# Side-chain replacements in a minibinder against a liver-like fatty acid-binding protein

The target is the liver-like fatty acid-binding protein of *Liolophura japonica*.

Target sequence: MDKFVGKWEQTATENMENYLKATDVPESDIKKALELLGSGLHETIEISGNDVTITESGNTSSNQQVKKGTLGQEVDFTYHSGQTCKLLFSLEGGDLVETTKGKHTTRVVRKVDGNTMTHLLTAGNVTATRTFKKP

Starting binder: GEEEEDEEELEEAQKIVEAFLRALREARRDGNREALRALLELLIQFKDLRDEFFERNPGGNNDDLATYFDDAYDFMFMEYSFALEDFAALNQ

The two are predicted to dock like this:
């Protein structure tokens, strides 16, 4: 899907507070954490046929996380920490879905409308959102 | 002098990064709530140290230490952000 392709810059985060509370973060630190988490991610998405590459970086772009996969195929992915998971990219109703399976399953749904992309992060009953725009 | 202060700041920053990497491995391996709390605490500590460095060195922005602080902060920010997302999938 050509609509996902390009460079994207994070501009907002919503409902990430629930994740912070689940990690026993003191209330005094929640505001600081939300301010930090509200911006600073950059994402480049490249698609060639069924091959998907998603490159994520911070503001400096010197550190990158690269996820590569082929739609519908589980692949191994290794975090910077050395741990591995199974990574799956798929299309669901025109949305790009990223599923990772390790000790638990994480699902990120990417939705694009014009120059706005949203990531929906779903964990059980909790949904958090990151919003990205083209620069 | 200034060189000695820079070496002391670098050593402190490196210790924070090493502790962060240890906690990151635990958070990724186990979804450990305690490790994730430690990641945020270390990220905040590192940000404070970085901010202090830039307060003492306003306008001197091309040296290797300034680059180190910015790059390490971005790495820690990225890794904490991703680990937090994965933890929430586990616990609620």
């Amino acid at each position: 899907m050509d609509k996902f392709v390009g460079k994207w810059e994070q501009t907002a985060t919503e409902n990430m507070e629930n994740y912070l509370k689940a990690t026993d973060v003191p209330e005094s630190d929640i505001k600081k954490a939300l301010e930090l988490l509200g911006s600073g991610l950059h994402e480049t998405i490249e698609i060639s046929g069924n091959d998907v590459t998603i490159t994520e970086s911070g503001n400096t772009s010197s550190n990158q996380q690269v996820k590569k996969g082929t739609l519908g195929q589980e692949v191994d992915f290794t975090y910077h920490s050395g741990q591995t998971c199974k990574l799956l990219f798929s299309l669901e109703g025109g949305d790009l879905v990223e599923t990772t399976k390790g000790k638990h399953t994480t699902r990120v749904v990417r939705k694009v409308d014009g120059n706005t992309m949203t990531h929906l992060l779903t964990a059980g009953n909790v949904t958090a959102t990151r919003t990205f725009k083209k620069p | 002098g200034e060189e000695e202060e820079d070496e002391e700041e670098l050593e402190e920053a490196q210790k924070i990064v090493e502790a962060f990497l240890r906690a990151l491995r635990e958070a990724r391996r186990d979804g450990n709530r305690e490790a994730l709390r430690a990641l945020l605490e270390l990220l905040i500590q590192f940000k404070d140290l970085r901010d202090e460095f830039f307060e003492r060195n306003p306008g001197g922005n091309n040296d290797d230490l300034a680059t180190y602080f910015d790059d390490a902060y971005d790495f820690m920010f990225m890794e904490y952000s991703f680990a937090l997302e994965d933890f929430a999938a586990l616990n609620q």

All structures and binding outcomes here are computational predictions, and none has been measured.

## Trial 1: R33Y

R33, in the binder's second helix, hydrogen-bonds to the backbone of target A22 and lies against T23 and D24. With tyrosine here, predicted affinity is essentially unchanged. The binder shifts, and Y33 meets target V25 and P26 and hydrogen-bonds to D29. One set of contacts seems to substitute for another, and the starting design stays.

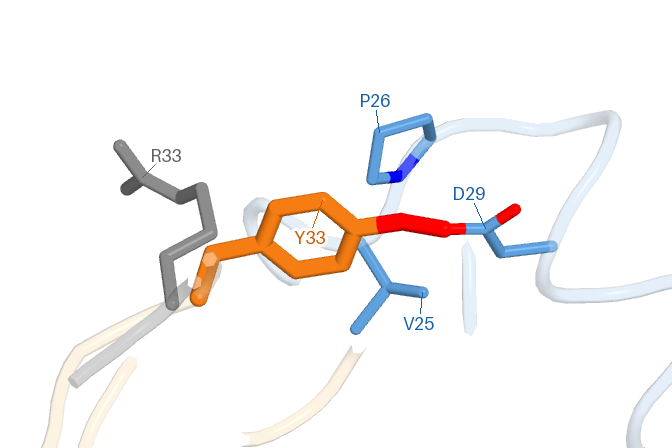
R33Y near target V25, P26 and D29, with the old side chain gray, the new one orange and target residues blue. The close-ups each come from a single predicted structure, whose polar contacts are dashed; the text counts only contacts that most of the models share.

## Trial 2: L84F

L84, in the binder's third helix, rests on target Y19. Phenylalanine is computed to be unfavorable, so leucine remains. The ring reaches target M16, L20 and L37 as well as Y19, but binder D71 loses its hydrogen bond to target T60, and binder F77 leaves target L37. The extra bulk may disturb how the rest of the helix sits.

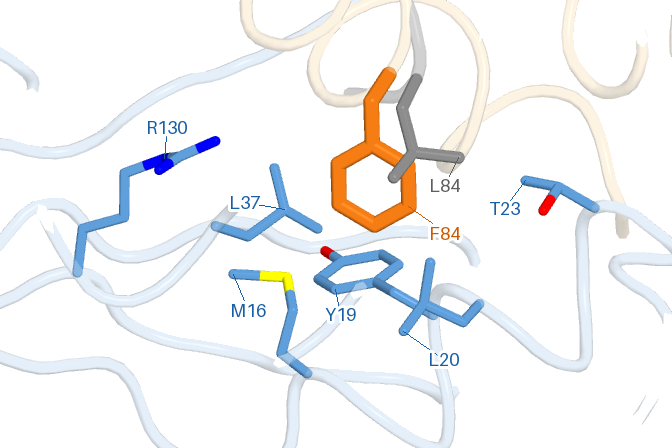
L84F among target M16, Y19, L20 and L37.

## Trial 3: E85V

Next along the helix, binder E85 forms a salt bridge with target R130. Valine makes no appreciable difference to predicted affinity and is not adopted. It touches target L121 instead, suggesting that in this pose a small hydrophobic contact can make up for the ion pair.

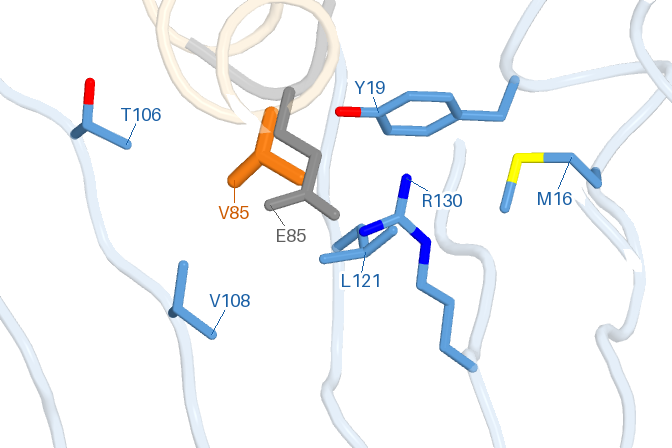
E85V with target L121 and R130.

## Trial 4: A88L

A88, a turn beyond binder L84, also contacts target Y19. Leucine brings a predicted gain, and this becomes the best design so far. Y19 is still the partner, but the larger side chain probably covers its ring better. The helix may also settle differently, since binder F82 now reaches target N63 and binder A89 reaches target Y79.

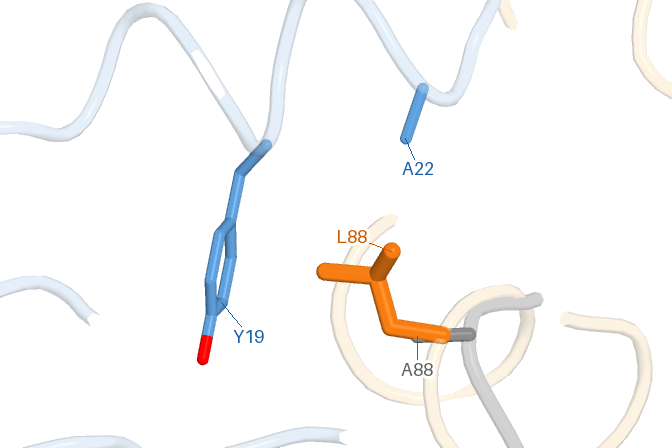
A88L beside target Y19 and A22.

## Trial 5: E85D

In the model carrying L88, binder E85 has different partners: it hydrogen-bonds to target Q65, pairs with K67 and lies against Y79, close to the like charge of E98. Shortening it to aspartate leaves predicted affinity about level. D85 gives up those contacts for a salt bridge with target R130, so an acid can apparently find a basic partner at either length. Glutamate is kept.

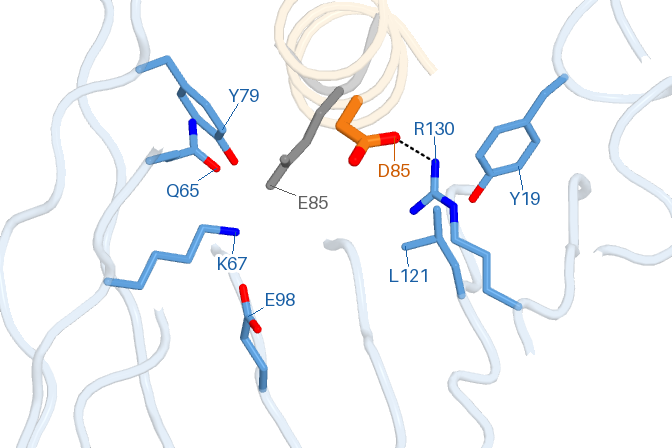
E85D amid target Q65, K67, Y79, E98 and R130.

## Trial 6: R28K

R28, on the binder's first helix, leans against target H80 and S81. Lysine is computed to be neutral, and arginine stays. K28 touches the same residues, so either long, basic side chain seems adequate against this loop.

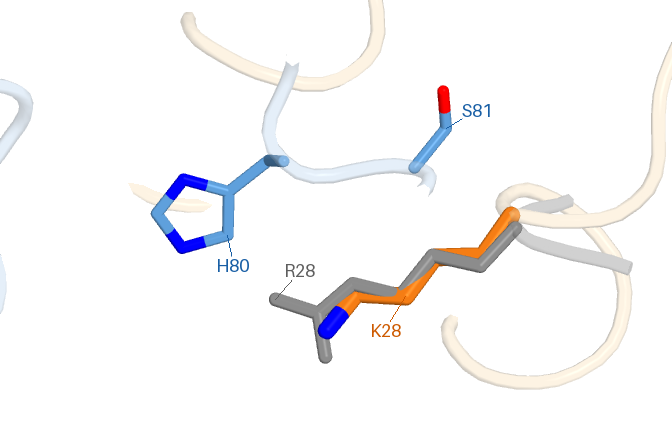
R28K next to target H80 and S81.

## Trial 7: F82Q

The ring of binder F82, in the third helix, contacts target N63, Q64, Q65 and H80. With glutamine, predicted affinity falls sharply, and the replacement is dropped. Q82 hydrogen-bonds to target E56, but the ring's packing disappears, the binder shifts, and its D74 loses hold of target S61. Although the surrounding residues are polar, they seem to need a broad surface to rest against more than a hydrogen-bonding partner.

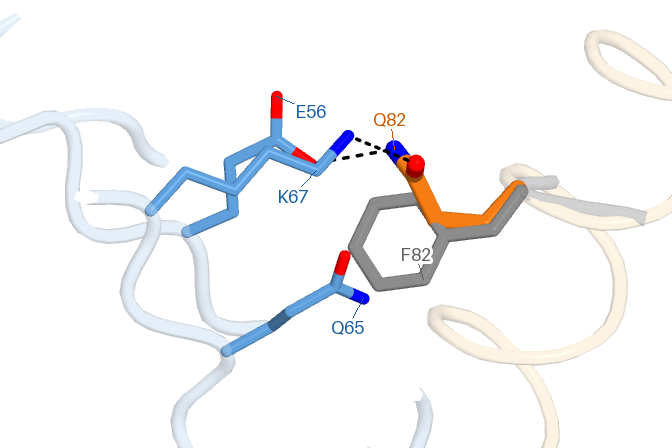
F82Q with target E56, Q65 and K67.

## Trial 8: A89L

A89, near the end of the binder's third helix, touches target Y79 and makes a main-chain hydrogen bond with H104. Leucine yields neither a predicted gain nor a loss. It keeps Y79 and adds target T100, but the main-chain bond is no longer seen, and binder R28 parts from target S81. These changes may cancel, and alanine is retained.

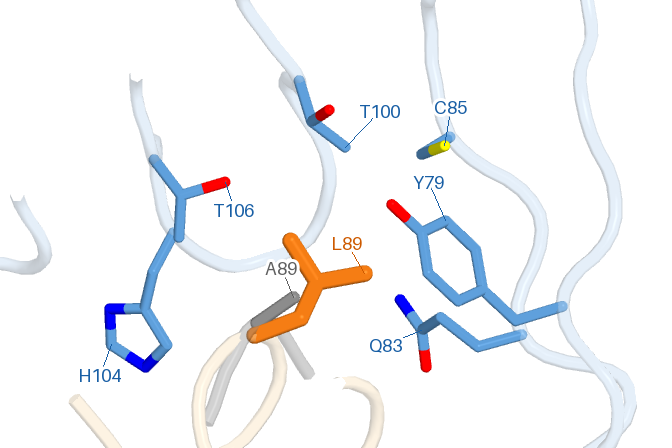
A89L near target Y79, T100 and H104.

## Trial 9: E85V

Valine returns at binder position 85, now alongside L88, replacing a glutamate that engages target Q65, K67 and Y79. The modelled interface deteriorates greatly, so E85 stays. V85 only grazes target L121, and the hydrogen bonds from binder D71 and D74 to the target's T60 and S61 rearrange.

The same replacement was neutral in the starting design, where glutamate had only its bridge to target R130. With L88 present, the pose appears to depend on an acid here, which aspartate can supply and valine cannot. A replacement tolerated in one background may need testing again after a neighbor changes.

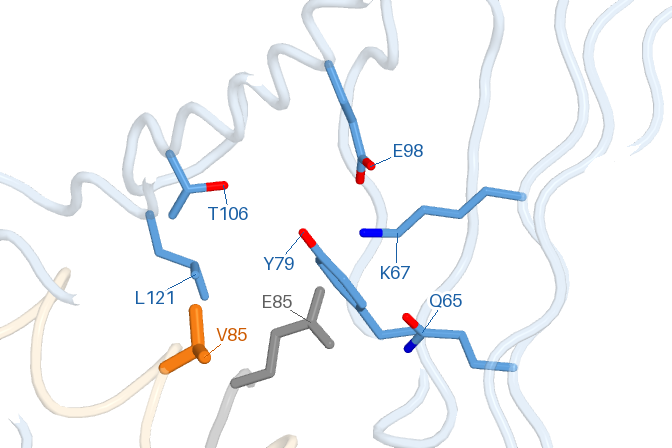
E85V with target Q65, K67, Y79 and L121.

## Trial 10: Q92K

Q92, the binder's last residue, just brushes target H104. Predicted affinity holds steady with lysine, which is not carried forward. Its contact with H104 is equally marginal, as one might expect of a terminal side chain that can turn toward solvent.

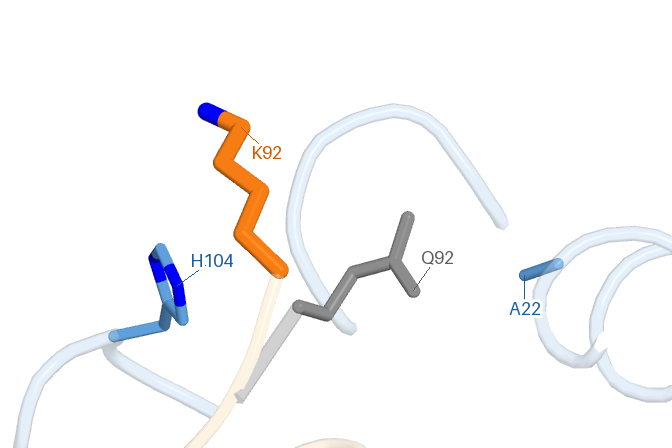
Q92K near target A22 and H104.

## Trial 11: M78Q

M78, in the binder's third helix, nestles against target L41, S57 and G58. Glutamine causes a large predicted loss and is discarded. It keeps S57 and G58 and hydrogen-bonds to target N63 and the backbone of E56, but loses L41, while binder D74 gives up its bonds to target S61. An amide is costly to strip of water, and its new bonds probably cannot repay that cost and the lost hydrophobic contact.

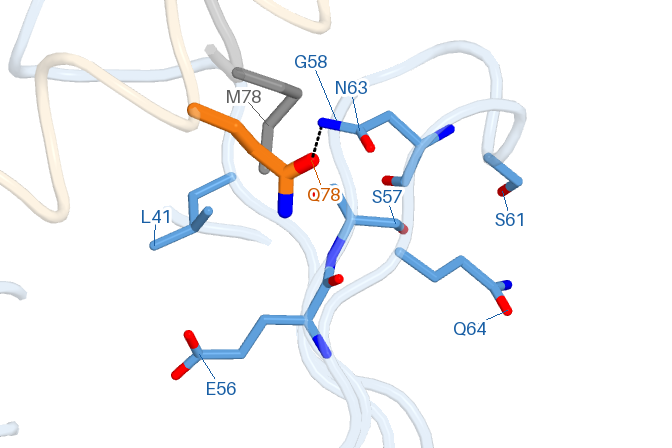
M78Q among target L41, E56, S57, G58 and N63.

## Trial 12: F77S

The adjacent binder residue, F77, spreads across target L36, L37, G40 and L41. Serine is expected to reduce affinity, so phenylalanine remains. S77 makes no persistent contact with the target. Binder Y73 and L84 pick up target L36 and L37, respectively, but apparently cannot replace a ring covering this hydrophobic patch.

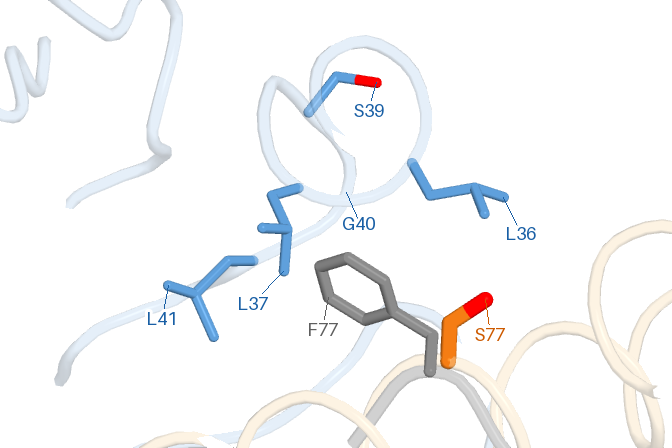
F77S facing target L36, L37, G40 and L41.

## Trial 13: E41D

E41, in the binder's second helix, sits close to another acid, target D29. Aspartate leaves the modelled interface no better or worse, and is not kept. D41 is still near D29, so any repulsion presumably persists. The trial does not test what removing the charge would do.

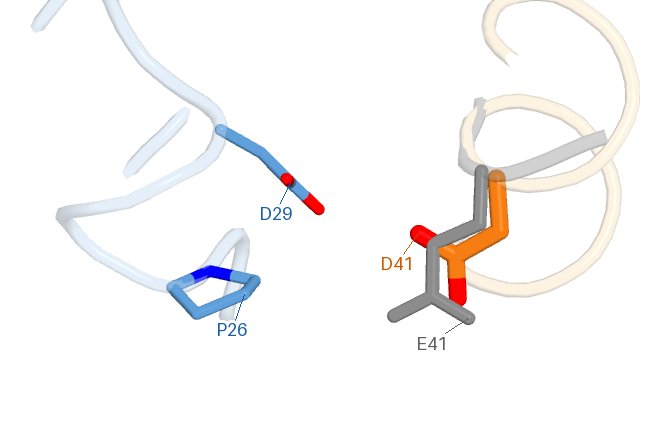
E41D near target P26 and D29.

## Trial 14: L90F

L90, at the end of the binder's third helix, contacts target Y79 and Q83. Predicted affinity rises with phenylalanine, which joins L88 in the best design so far. The ring keeps both partners and extends to target T84, C85 and G102, probably filling space that leucine leaves open. Hydrogen bonds also appear from binder R28 to target H80 and from binder D86 to target Q83, so here added bulk seems to support the surrounding contacts.

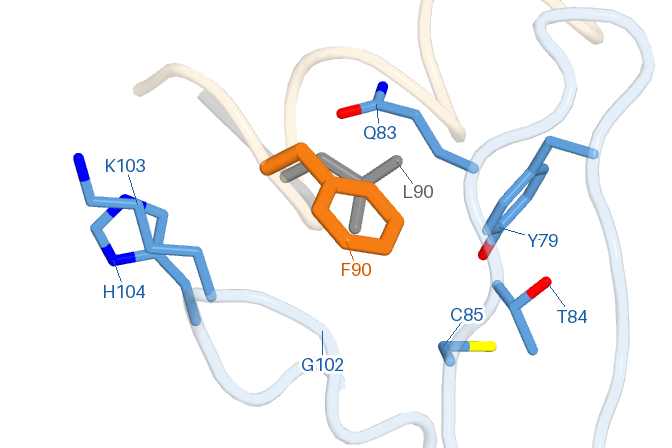
L90F among target Y79, Q83, T84, C85 and G102.

## Trial 15: L24Y

L24, in the binder's first helix, has no lasting contact with the target. Tyrosine produces a predicted loss and is set aside. Y24 scarcely reaches target H80, while binder R28 loses both its packing and its hydrogen bond there. The ring may disrupt a useful contact without providing one of its own, though an effect on the binder's internal packing is also possible.

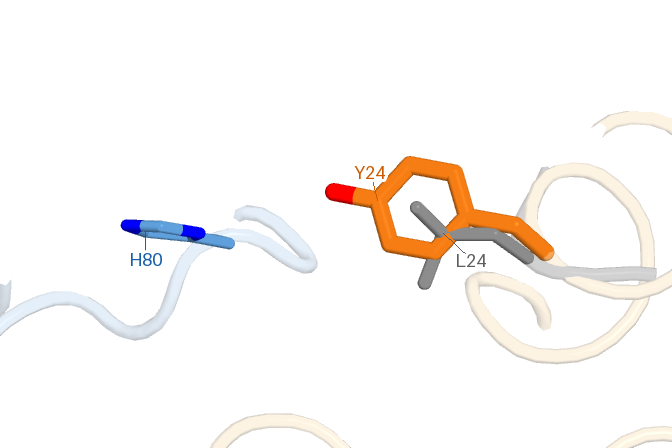
L24Y beside target H80.

## Trial 16: I44H

I44, in the binder's second helix, lies against target D29 and K32. Histidine is computed to be unfavorable, and isoleucine stays. H44 touches target K32 and L36 and hydrogen-bonds to the K32 backbone. Binder R37 gains a salt bridge with target D29, but binder D48 loses its bridge with K32, and binder R33 and L36 leave target T23. The polar ring may fit less well between the two proteins' helices than a branched aliphatic group.

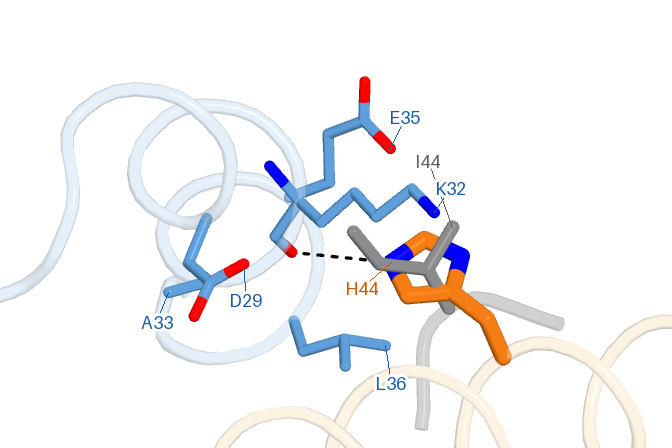
I44H with target D29, K32 and L36.

## The final design: A88L/L90F

The best design overall carries A88L/L90F. Its predicted interface is confident and represents a large computed gain over the start.

Final binder: GEEEEDEEELEEAQKIVEAFLRALREARRDGNREALRALLELLIQFKDLRDEFFERNPGGNNDDLATYFDDAYDFMFMEYSFALEDFLAFNQ

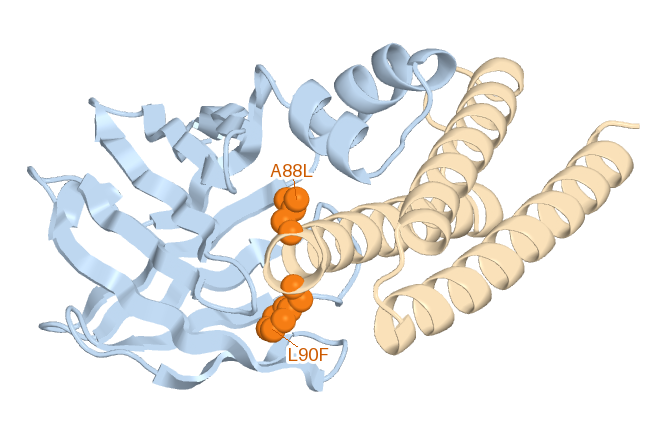
The final complex, with the target pale blue, the binder pale orange and the A88L/L90F side chains as orange spheres.

## What this target wants from a binder

The predictions favor an interface carried mainly by the binder's third helix, with well-fitted nonpolar side chains. They favor phenylalanine at 77 over target L36, L37, G40 and L41, methionine at 78 against L41, and phenylalanine at 82 against Q64, Q65 and H80. Leucine at 88 suits target Y19, and phenylalanine at 90 suits the site around Y79, Q83 and C85. On the second helix, isoleucine at 44 is preferred to histidine beside target K32.

Once L88 is present, the models favor an acid at binder position 85, within reach of target K67 or R130. Binder D71 and D74 bond to the target's N59–S61 loop, and these bonds change in several predicted losses, although neither residue is tested directly. Binder positions 28, 33, 41, 89 and 92 tolerate the replacements tried.

The predictions argue against trading nonpolar packing for polar side chains at 44, 77, 78 or 82, even when new hydrogen bonds form, and against the larger rings tried at 24 and 84. Added size is favored where it extends a contact while leaving the neighboring interactions in place.